A lone lysine near the end of the target chain places a positive charge beside a largely helical surface of small and nonpolar residues. The target is the regulatory protein GemA from Aeromonas, possibly a single domain of it, and the binder is a 75-residue miniprotein.

Target sequence: MSAIKSDEQSNKPSSDRTRLIRLVQVGRRALGLDEETYRELLTQQSGKRSAAELTLQELEKVLVAMKAAGFKPTVKRPVKGVTSQRLSPVSGALVRAGEIGVIRAVWITMHRHGLLRDGSETALNHYVERQTARINKGIGVAEVAWLSEALAYRVLESLKNWHKREMVKVLQAAKKTVPINEKTGRVAGYQTVLAAFKQIKAETHDGR

Starting binder: MSELERILEQRRKKLDEMDEEMAAIFFSSFLGDYFEIKKKYPDPQPELGVSREEFDRLMEEFVEEGIRRGLIPSQ

Computed backbone of the complex, before any changes:
Amino acid sequence: MSAIKSDEQSNKPSSDRTRLIRLVQVGRRALGLDEETYRELLTQQSGKRSAAELTLQELEKVLVAMKAAGFKPTVKRPVKGVTSQRLSPVSGALVRAGEIGVIRAVWITMHRHGLLRDGSETALNHYVERQTARINKGIGVAEVAWLSEALAYRVLESLKNWHKREMVKVLQAAKKTVPINEKTGRVAGYQTVLAAFKQIKAETHDGR
Amino acid sequence: MSELERILEQRRKKLDEMDEEMAAIFFSSFLGDYFEIKKKYPDPQPELGVSREEFDRLMEEFVEEGIRRGLIPSQ
């Protein structure tokens, strides 16, 4: 007996909720989430432990996070001849974790160098959500840990560009030479600018 | 070369591209990922195609590489 009622929860049609809950369960299985990891995902997206407690909008956020992590609800994989080229789900997660690790390293470095007010994982997650919403038709990924490989690459590129711009501003304000690529005449690559920036940070820190 | 070996080689290449400060942060993130994967997949054979012994050996080699590079925090 369903005595108390999804209806009291300011409901949309119950078939929409049932469909979204079912898709979330399919995504849970497809991503290989164990019970504890799945509950953490729900809690992080909604503050709630059970999918039955989520609003339609919260269920959509969970599903978006699962899709960003690589869940594709009705995907037929390409021809069998390319199976040896395809990563297993766990191998794909490990490759993705490598890109996410670089994103975290850049974020923490920006904070240590005084270019970010808040270096926390929470603040990084807000940045990721904003950036992925721009790329993904308004649908943001709530946490850096759930970025797909493609989205992680795009986020990392955006973050490196932002970091480089901030470092160039500091070099210019300090009246230091901004490194230039002699072949193109444009600002040098990220690592070259970073090295120049760290040189002035060392000078300021030691004597200033 | 196993799939895991290729993945770890990619991580070594990323470390080679980073300055030392950033590499230490990246390496710490890897250790967290390793722990979570080990916890989630106590038998890695079905998912990663390597024995438990091979998984542990490769991860320990990568940790030792981080130590040789000076990436372990001094704390």
């Amino acid at each position: 007996m369903s005595a108390i009622k999804s209806d009291e929860q300011s409901n949309k049609p119950s078939s929409d909720r049932t469909r979204l809950i079912r898709l979330v369960q399919v995504g849970r299985r497809a991503l290989g989430l164990d019970e504890e990891t799945y509950r953490e995902l729900l809690t992080q997206q909604s503050g709630k432990r059970s999918a039955a407690e989520l609003t339609l909008q919260e269920l959509e956020k969970v599903l978006v996070a699962m899709k960003a992590a690589g869940f594709k609800p009705t995907v037929k994989r390409p021809v069998k001849g390319v199976t040896s080229q395809r990563l297993s789900p766990v191998s794909g997660a490990l490759v993705r974790a490598g890109e996410i690790g670089v994103i975290r390293a850049v974020w923490i470095t920006m904070h240590r160098h005084g270019l970010l007010r808040d270096g926390s994982e929470t603040a990084l997650n807000h940045y990721v959500e904003r950036q992925t919403a721009r790329i993904n038709k308004g649908i943001g990924v709530a946490e850096v840990a759930w970025l797909s490989e493609a989205l992680a690459y795009r986020v990392l590129e955006s973050l490196k560009n932002w970091h480089k711009r901030e470092m160039v501003k500091v070099l210019q304000a300090a009246k230091k030479t901004v490194p230039i690529n002699e072949k193109t005449g444009r600002v040098a690559g990220y690592q070259t600018v970073l090295a120049a920036f760290k040189q002035i940070k060392a000078e300021t820190h030691d004597g200033r | 070369m196993s799939e895991l070996e290729r993945i770890l080689e990619q991580r070594r290449k990323k470390l080679d591209e980073m300055d030392e400060e950033m590499a230490a942060i990246f390496f710490s993130s890897f250790l967290g990922d390793y722990f979570e994967i080990k916890k989630k997949y106590p038998d890695p054979q079905p998912e990663l195609g390597v024995s438990r012994e091979e998984f542990d050996r490769l991860m320990e080699e990568f940790v030792e590489e981080g130590i040789r590079r000076g990436l372990i925090p001094s704390q």

That lysine, target Lys198, meets binder Asp19 and Glu21, while the binder's first two helices lie against the target between Val90 and His113. All structures and outcomes here are model predictions, and experiments might show something different. Each trial makes substitutions in the best binder so far, called the parent sequence, and is compared with it.

What happens on changing glutamate 21 to lysine and isoleucine 37 to methionine, both in the second helix?

Prediction: The modelled interface deteriorates sharply, and the binder cannot be placed reliably. Binder Glu21 forms salt bridges with target Arg112 and Lys198 and a hydrogen bond with His113, so a lysine probably meets repulsion. Replacing Ile37, which rests against target Leu94, may also contribute.

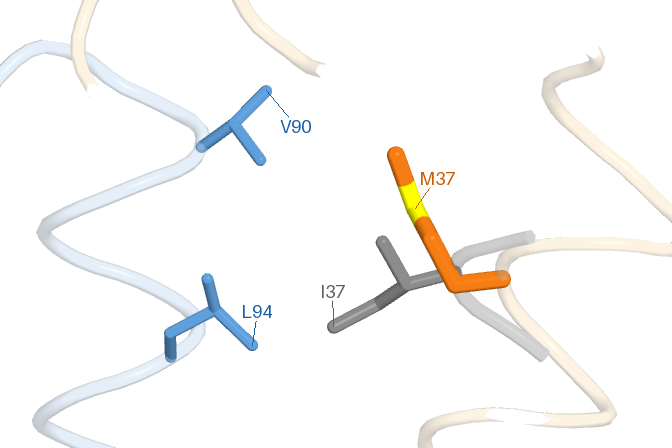
Isoleucine 37 to methionine near target Val90 and Leu94, with the old side chain gray, the new one orange and target residues blue. In every panel, a dashed line is a polar contact in that particular model; the description keeps to bonds found in a majority of the models.

How does the binder respond to isoleucine 25 to valine?

Prediction: The modelled interface deteriorates. From the second helix, Ile25 fits against target Ala105, Ile108 and Arg112. Valine is one carbon smaller and may fill this space less well, though the variant gives no dependable structure to check.

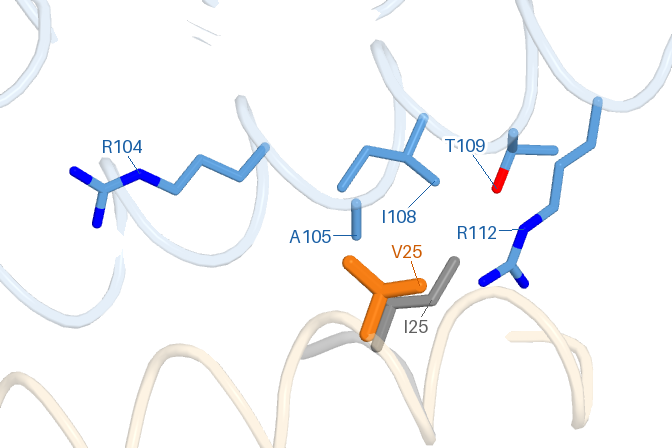
Isoleucine 25 to valine among target Ala105, Ile108 and Arg112.

What follows from phenylalanine 35 to tyrosine together with glutamate 47 to aspartate?

Prediction: The modelled interface improves, and this becomes the parent sequence. The binder shifts, and its loop residue 47 trades contact with target Val90 for hydrogen bonds to Ser88 and Ser91. Neither aromatic residue at binder position 35 touches the target consistently, but this trial alone cannot divide the credit.

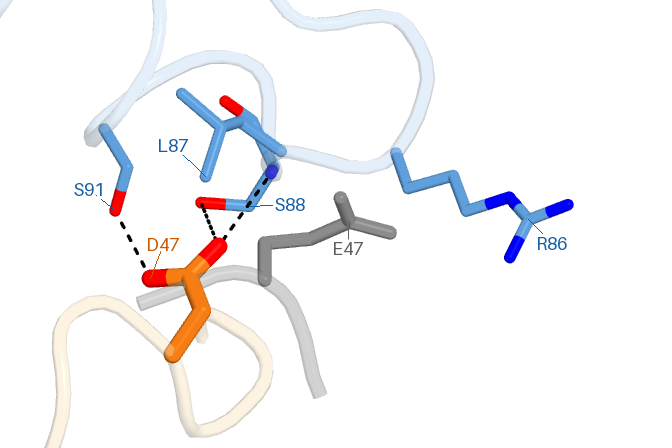
Glutamate 47 to aspartate beside target Ser88 and Ser91.

What about leucine 48 to isoleucine with glutamine 75 to lysine?

Prediction: This pair makes the modelled interface deteriorate. Loop residue 48, now branched closer to the backbone, moves from target Ser91 to Val90. The binder shifts, and its Arg11 loses a hydrogen bond to the backbone of target Leu94. The binder's terminal residue has no lasting contact in either form, making position 48 the likelier cause.

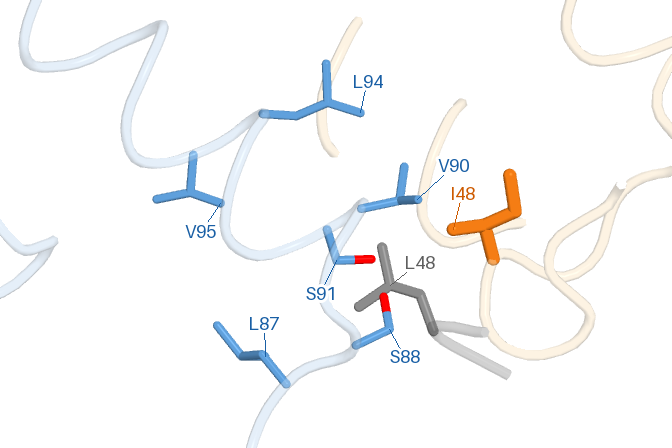
Leucine 48 to isoleucine near target Val90, Ser91 and Leu94.

Does it matter if the loop reverts, aspartate 47 to glutamate?

Prediction: The modelled interface is about the same, so the parent sequence keeps Asp47. The longer glutamate gives up the hydrogen bonds to target Ser88 and Ser91, which therefore seem dispensable. This variant differs from the start only by Tyr35, suggesting that the tyrosine contributes to the earlier gain, although its contacts do not explain how.

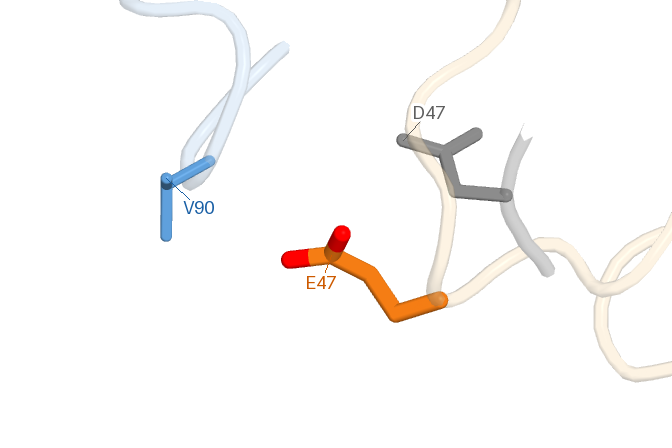
Aspartate 47 to glutamate near target Val90.

What comes of combining aspartate 33 to tyrosine, tyrosine 34 to aspartate and proline 73 to leucine?

Prediction: The modelled interface holds level, and the parent sequence stays. The binder sits differently: its residue 33 exchanges a salt bridge with target Arg104 for contact with Leu87 and Val95. Binder Asp34 grazes target Leu94, and binder Leu73 reaches target Val26 and Lys76. The new contacts may simply offset what is lost.

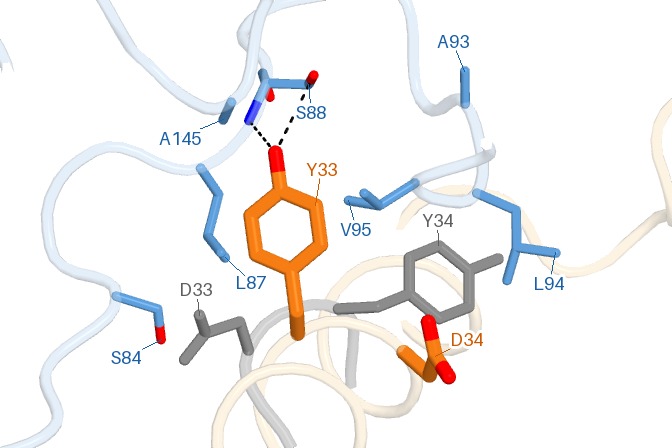
Aspartate 33 to tyrosine and tyrosine 34 to aspartate, with target Leu87, Leu94 and Val95.

What is the effect of aspartate 47 to valine plus glutamate 64 to isoleucine?

Prediction: There is no clear gain or loss in the modelled interface, and neither substitution is kept. In a shifted binder, Val47 only brushes target Leu87, and its side chain cannot hydrogen bond to the serines. Position 64, in the binder's third helix, has no steady partner before or after. Again, position 47 appears tolerant.

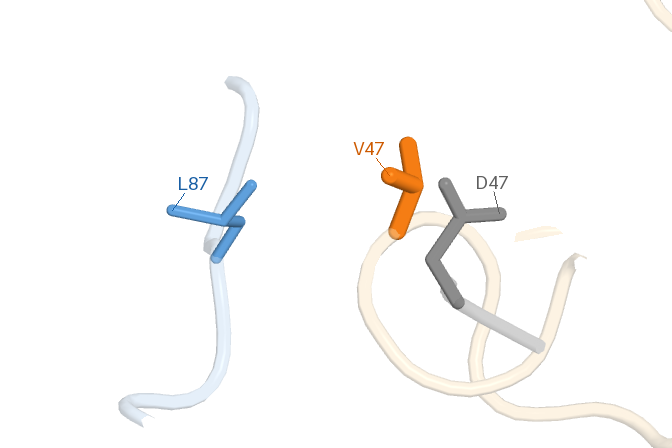
Aspartate 47 to valine beside target Leu87.

How do two loop substitutions, aspartate 19 to valine and leucine 48 to phenylalanine, fare?

Prediction: The modelled interface deteriorates greatly, leaving no trustworthy placement. Binder Asp19 touches target Leu194 and pairs with the charge of Lys198, a pairing valine cannot supply. Phenylalanine may also be too bulky where binder Leu48 meets target Ser91. Either or both could be responsible.

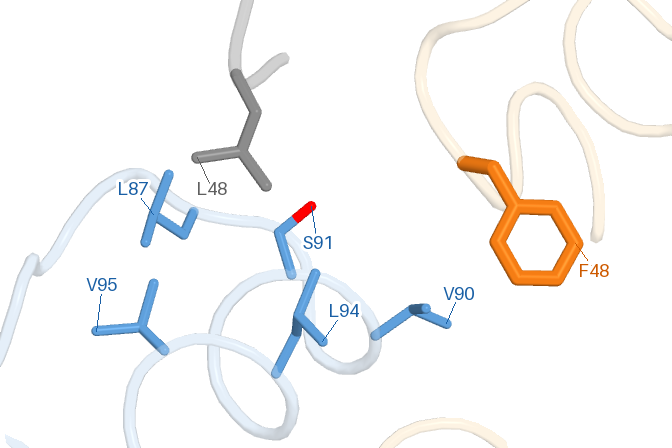
Leucine 48 to phenylalanine near target Val90, Ser91 and Leu94.

What does serine 29 to phenylalanine do in the second helix?

Prediction: The modelled interface improves greatly, giving a new parent sequence. Serine scarcely reaches target Arg104, whereas the ring lies against target Ala30, Phe71, Arg104 and Ile108. It probably fills a largely nonpolar hollow between segments far apart in the target chain. Binder Ser28 and the backbone of Ala24 also gain hydrogen bonds to target Arg29, and binder Lys38 meets target Arg19.

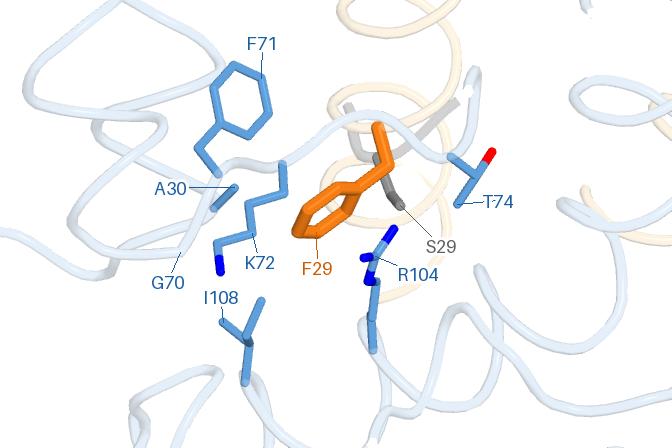
Serine 29 to phenylalanine with target Ala30, Phe71, Arg104 and Ile108.

What results from aspartate 19 to isoleucine alone?

Prediction: The modelled interface deteriorates severely, and the binder's position becomes uncertain. Isoleucine could in principle preserve contact with target Leu194, but not the salt bridge to Lys198. The acid therefore seems important, consistent with the earlier trial containing valine here.

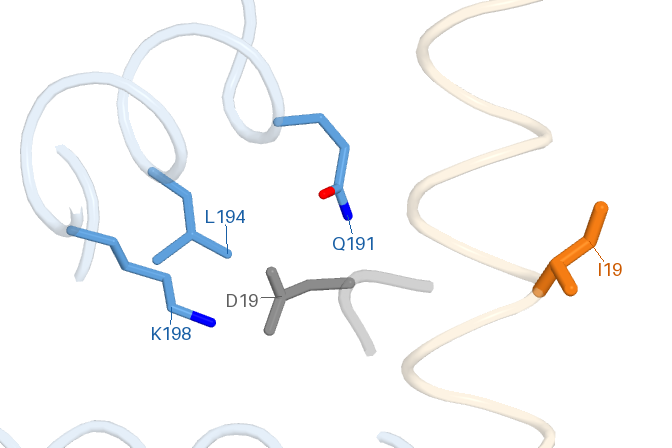
Aspartate 19 to isoleucine near target Gln191, Leu194 and Lys198.

Where does phenylalanine 29 to methionine, paired with isoleucine 37 to leucine, lead?

Prediction: Relative to the parent sequence, the modelled interface deteriorates. Binder Met29 keeps target Arg104 and Ile108 and adds Thr74, but loses Ala30 and Phe71. Binder Leu37 retains target Val75 and Val90 but loses Leu94. Both substitutions remain hydrophobic, so shape probably matters, though their effects cannot be separated.

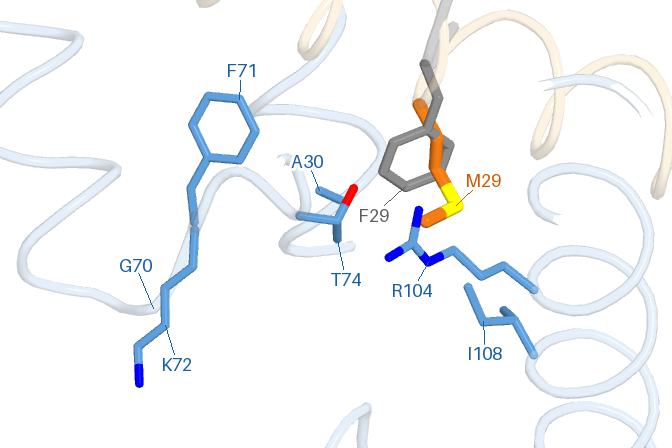
Phenylalanine 29 to methionine with target Ala30, Phe71, Thr74, Arg104 and Ile108.

What if the substitutions are glutamate 21 to leucine and leucine 31 to phenylalanine?

Prediction: The modelled interface deteriorates by a wide margin. The binder adopts another arrangement, with its Leu21 against target Ala105, Val106 and Leu194 in place of the polar links to Arg112, His113 and Lys198. Binder residue 31 loses its hold on target Arg22, Leu23 and Val26. The new nonpolar contacts apparently cannot repay these losses.

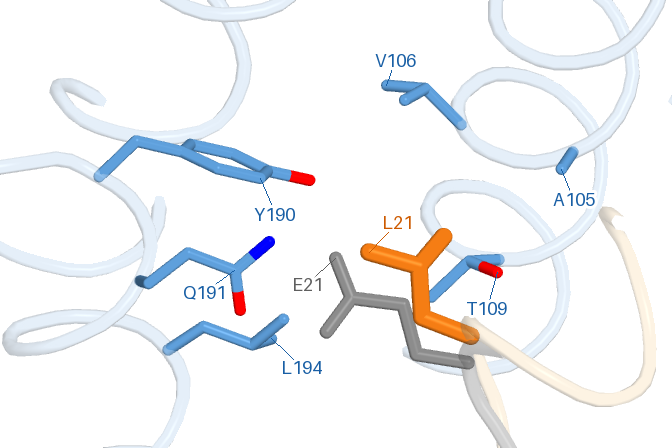
Glutamate 21 to leucine with target Ala105, Val106 and Leu194.

How does methionine 18 to isoleucine with phenylalanine 29 to tyrosine turn out?

Prediction: With these two, the modelled interface deteriorates. Binder loop residue 18 leaves target Val102 and only skims Gln191. Binder Tyr29 keeps target Ala30 and Ile108 but loses Phe71 and Arg104. Its hydroxyl may suit the hollow poorly, although losing methionine's reach could matter as much.

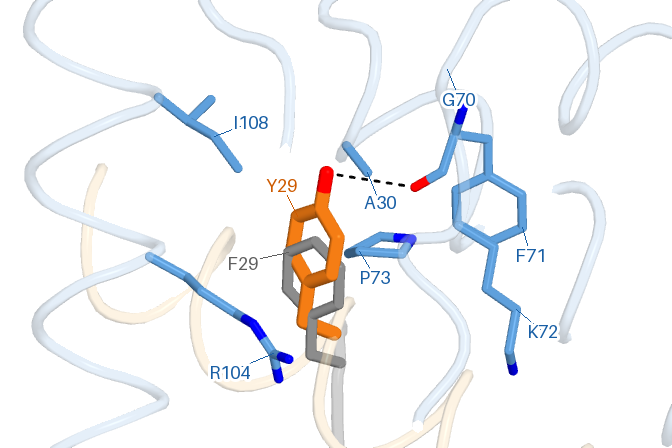
Phenylalanine 29 to tyrosine with target Ala30, Phe71, Arg104 and Ile108.

What is the joint effect of glutamate 21 to aspartate, phenylalanine 26 to asparagine and glutamate 36 to aspartate?

Prediction: The modelled interface deteriorates steeply, with no reliable arrangement. The shorter acids may fall short of their partners: target Arg112 and Lys198 for position 21, and target Lys67 for position 36. Asparagine also removes the ring covering target Gly98, Gly101 and Val102. No single substitution can be blamed.

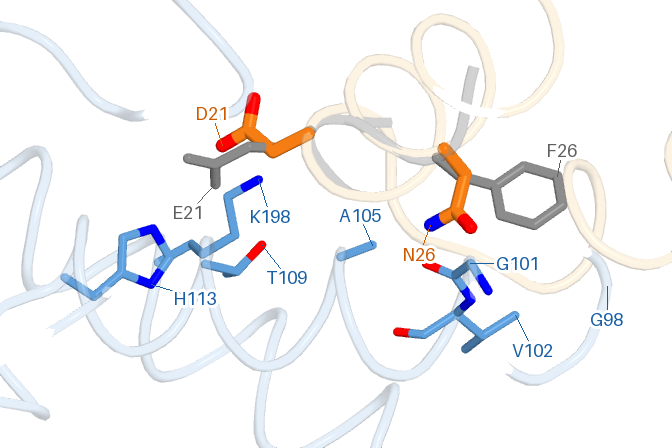
Phenylalanine 26 to asparagine and glutamate 21 to aspartate, with target Gly98, Gly101, Val102, His113 and Lys198.

What happens with arginine 11 to glutamine, methionine 22 to leucine and tyrosine 34 to phenylalanine?

Prediction: The modelled interface improves, and all three are kept. Binder Leu22 retains target Val106, Thr109 and Leu194 and adds Ala105 and Tyr190. Binder Gln11 gives up a hydrogen bond to the backbone of target Leu94, while binder Phe34 now lightly touches that leucine. Hydrogen bonds from binder Ala24 and Ser28 to target Arg29 disappear, but the backbone of binder Asp19 gains one to target Gln191. A snugger fit at position 22 is plausible, though no variant isolates it.

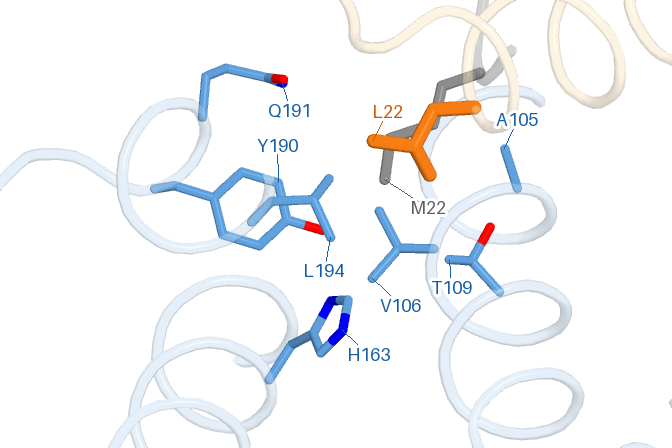
Methionine 22 to leucine among target Ala105, Val106, Thr109, Tyr190 and Leu194.

The best design carries Gln11, Leu22, Phe29, Phe34, Tyr35 and Asp47. Its interface is confidently modelled and improves greatly on the start.

Final binder: MSELERILEQQRKKLDEMDEELAAIFFSFFLGDFYEIKKKYPDPQPDLGVSREEFDRLMEEFVEEGIRRGLIPSQ

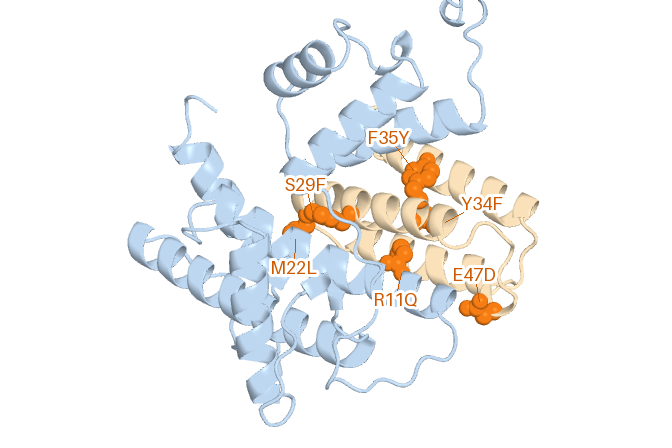
The final complex, with the target pale blue, the binder pale orange and side chains that differ from the start as orange spheres.

Against GemA, the predictions favor a hydrophobic helix face with acids at its end. The clearest support is for binder Phe29 between target Ala30, Arg104 and Ile108, binder Ile25 against target Ala105 and Ile108, and binder Asp19 beside target Lys198. Combined substitutions also point to glutamate at binder position 21, facing target Arg112 and Lys198, along with leucine at 22, phenylalanine at 26 and isoleucine at 37. Position 47 tolerates several side chains. The predictions argue against removing the acids at 19 and 21 or shrinking residues 25 and 29 and, less certainly, against replacing binder Leu48 or putting methionine or tyrosine at 29.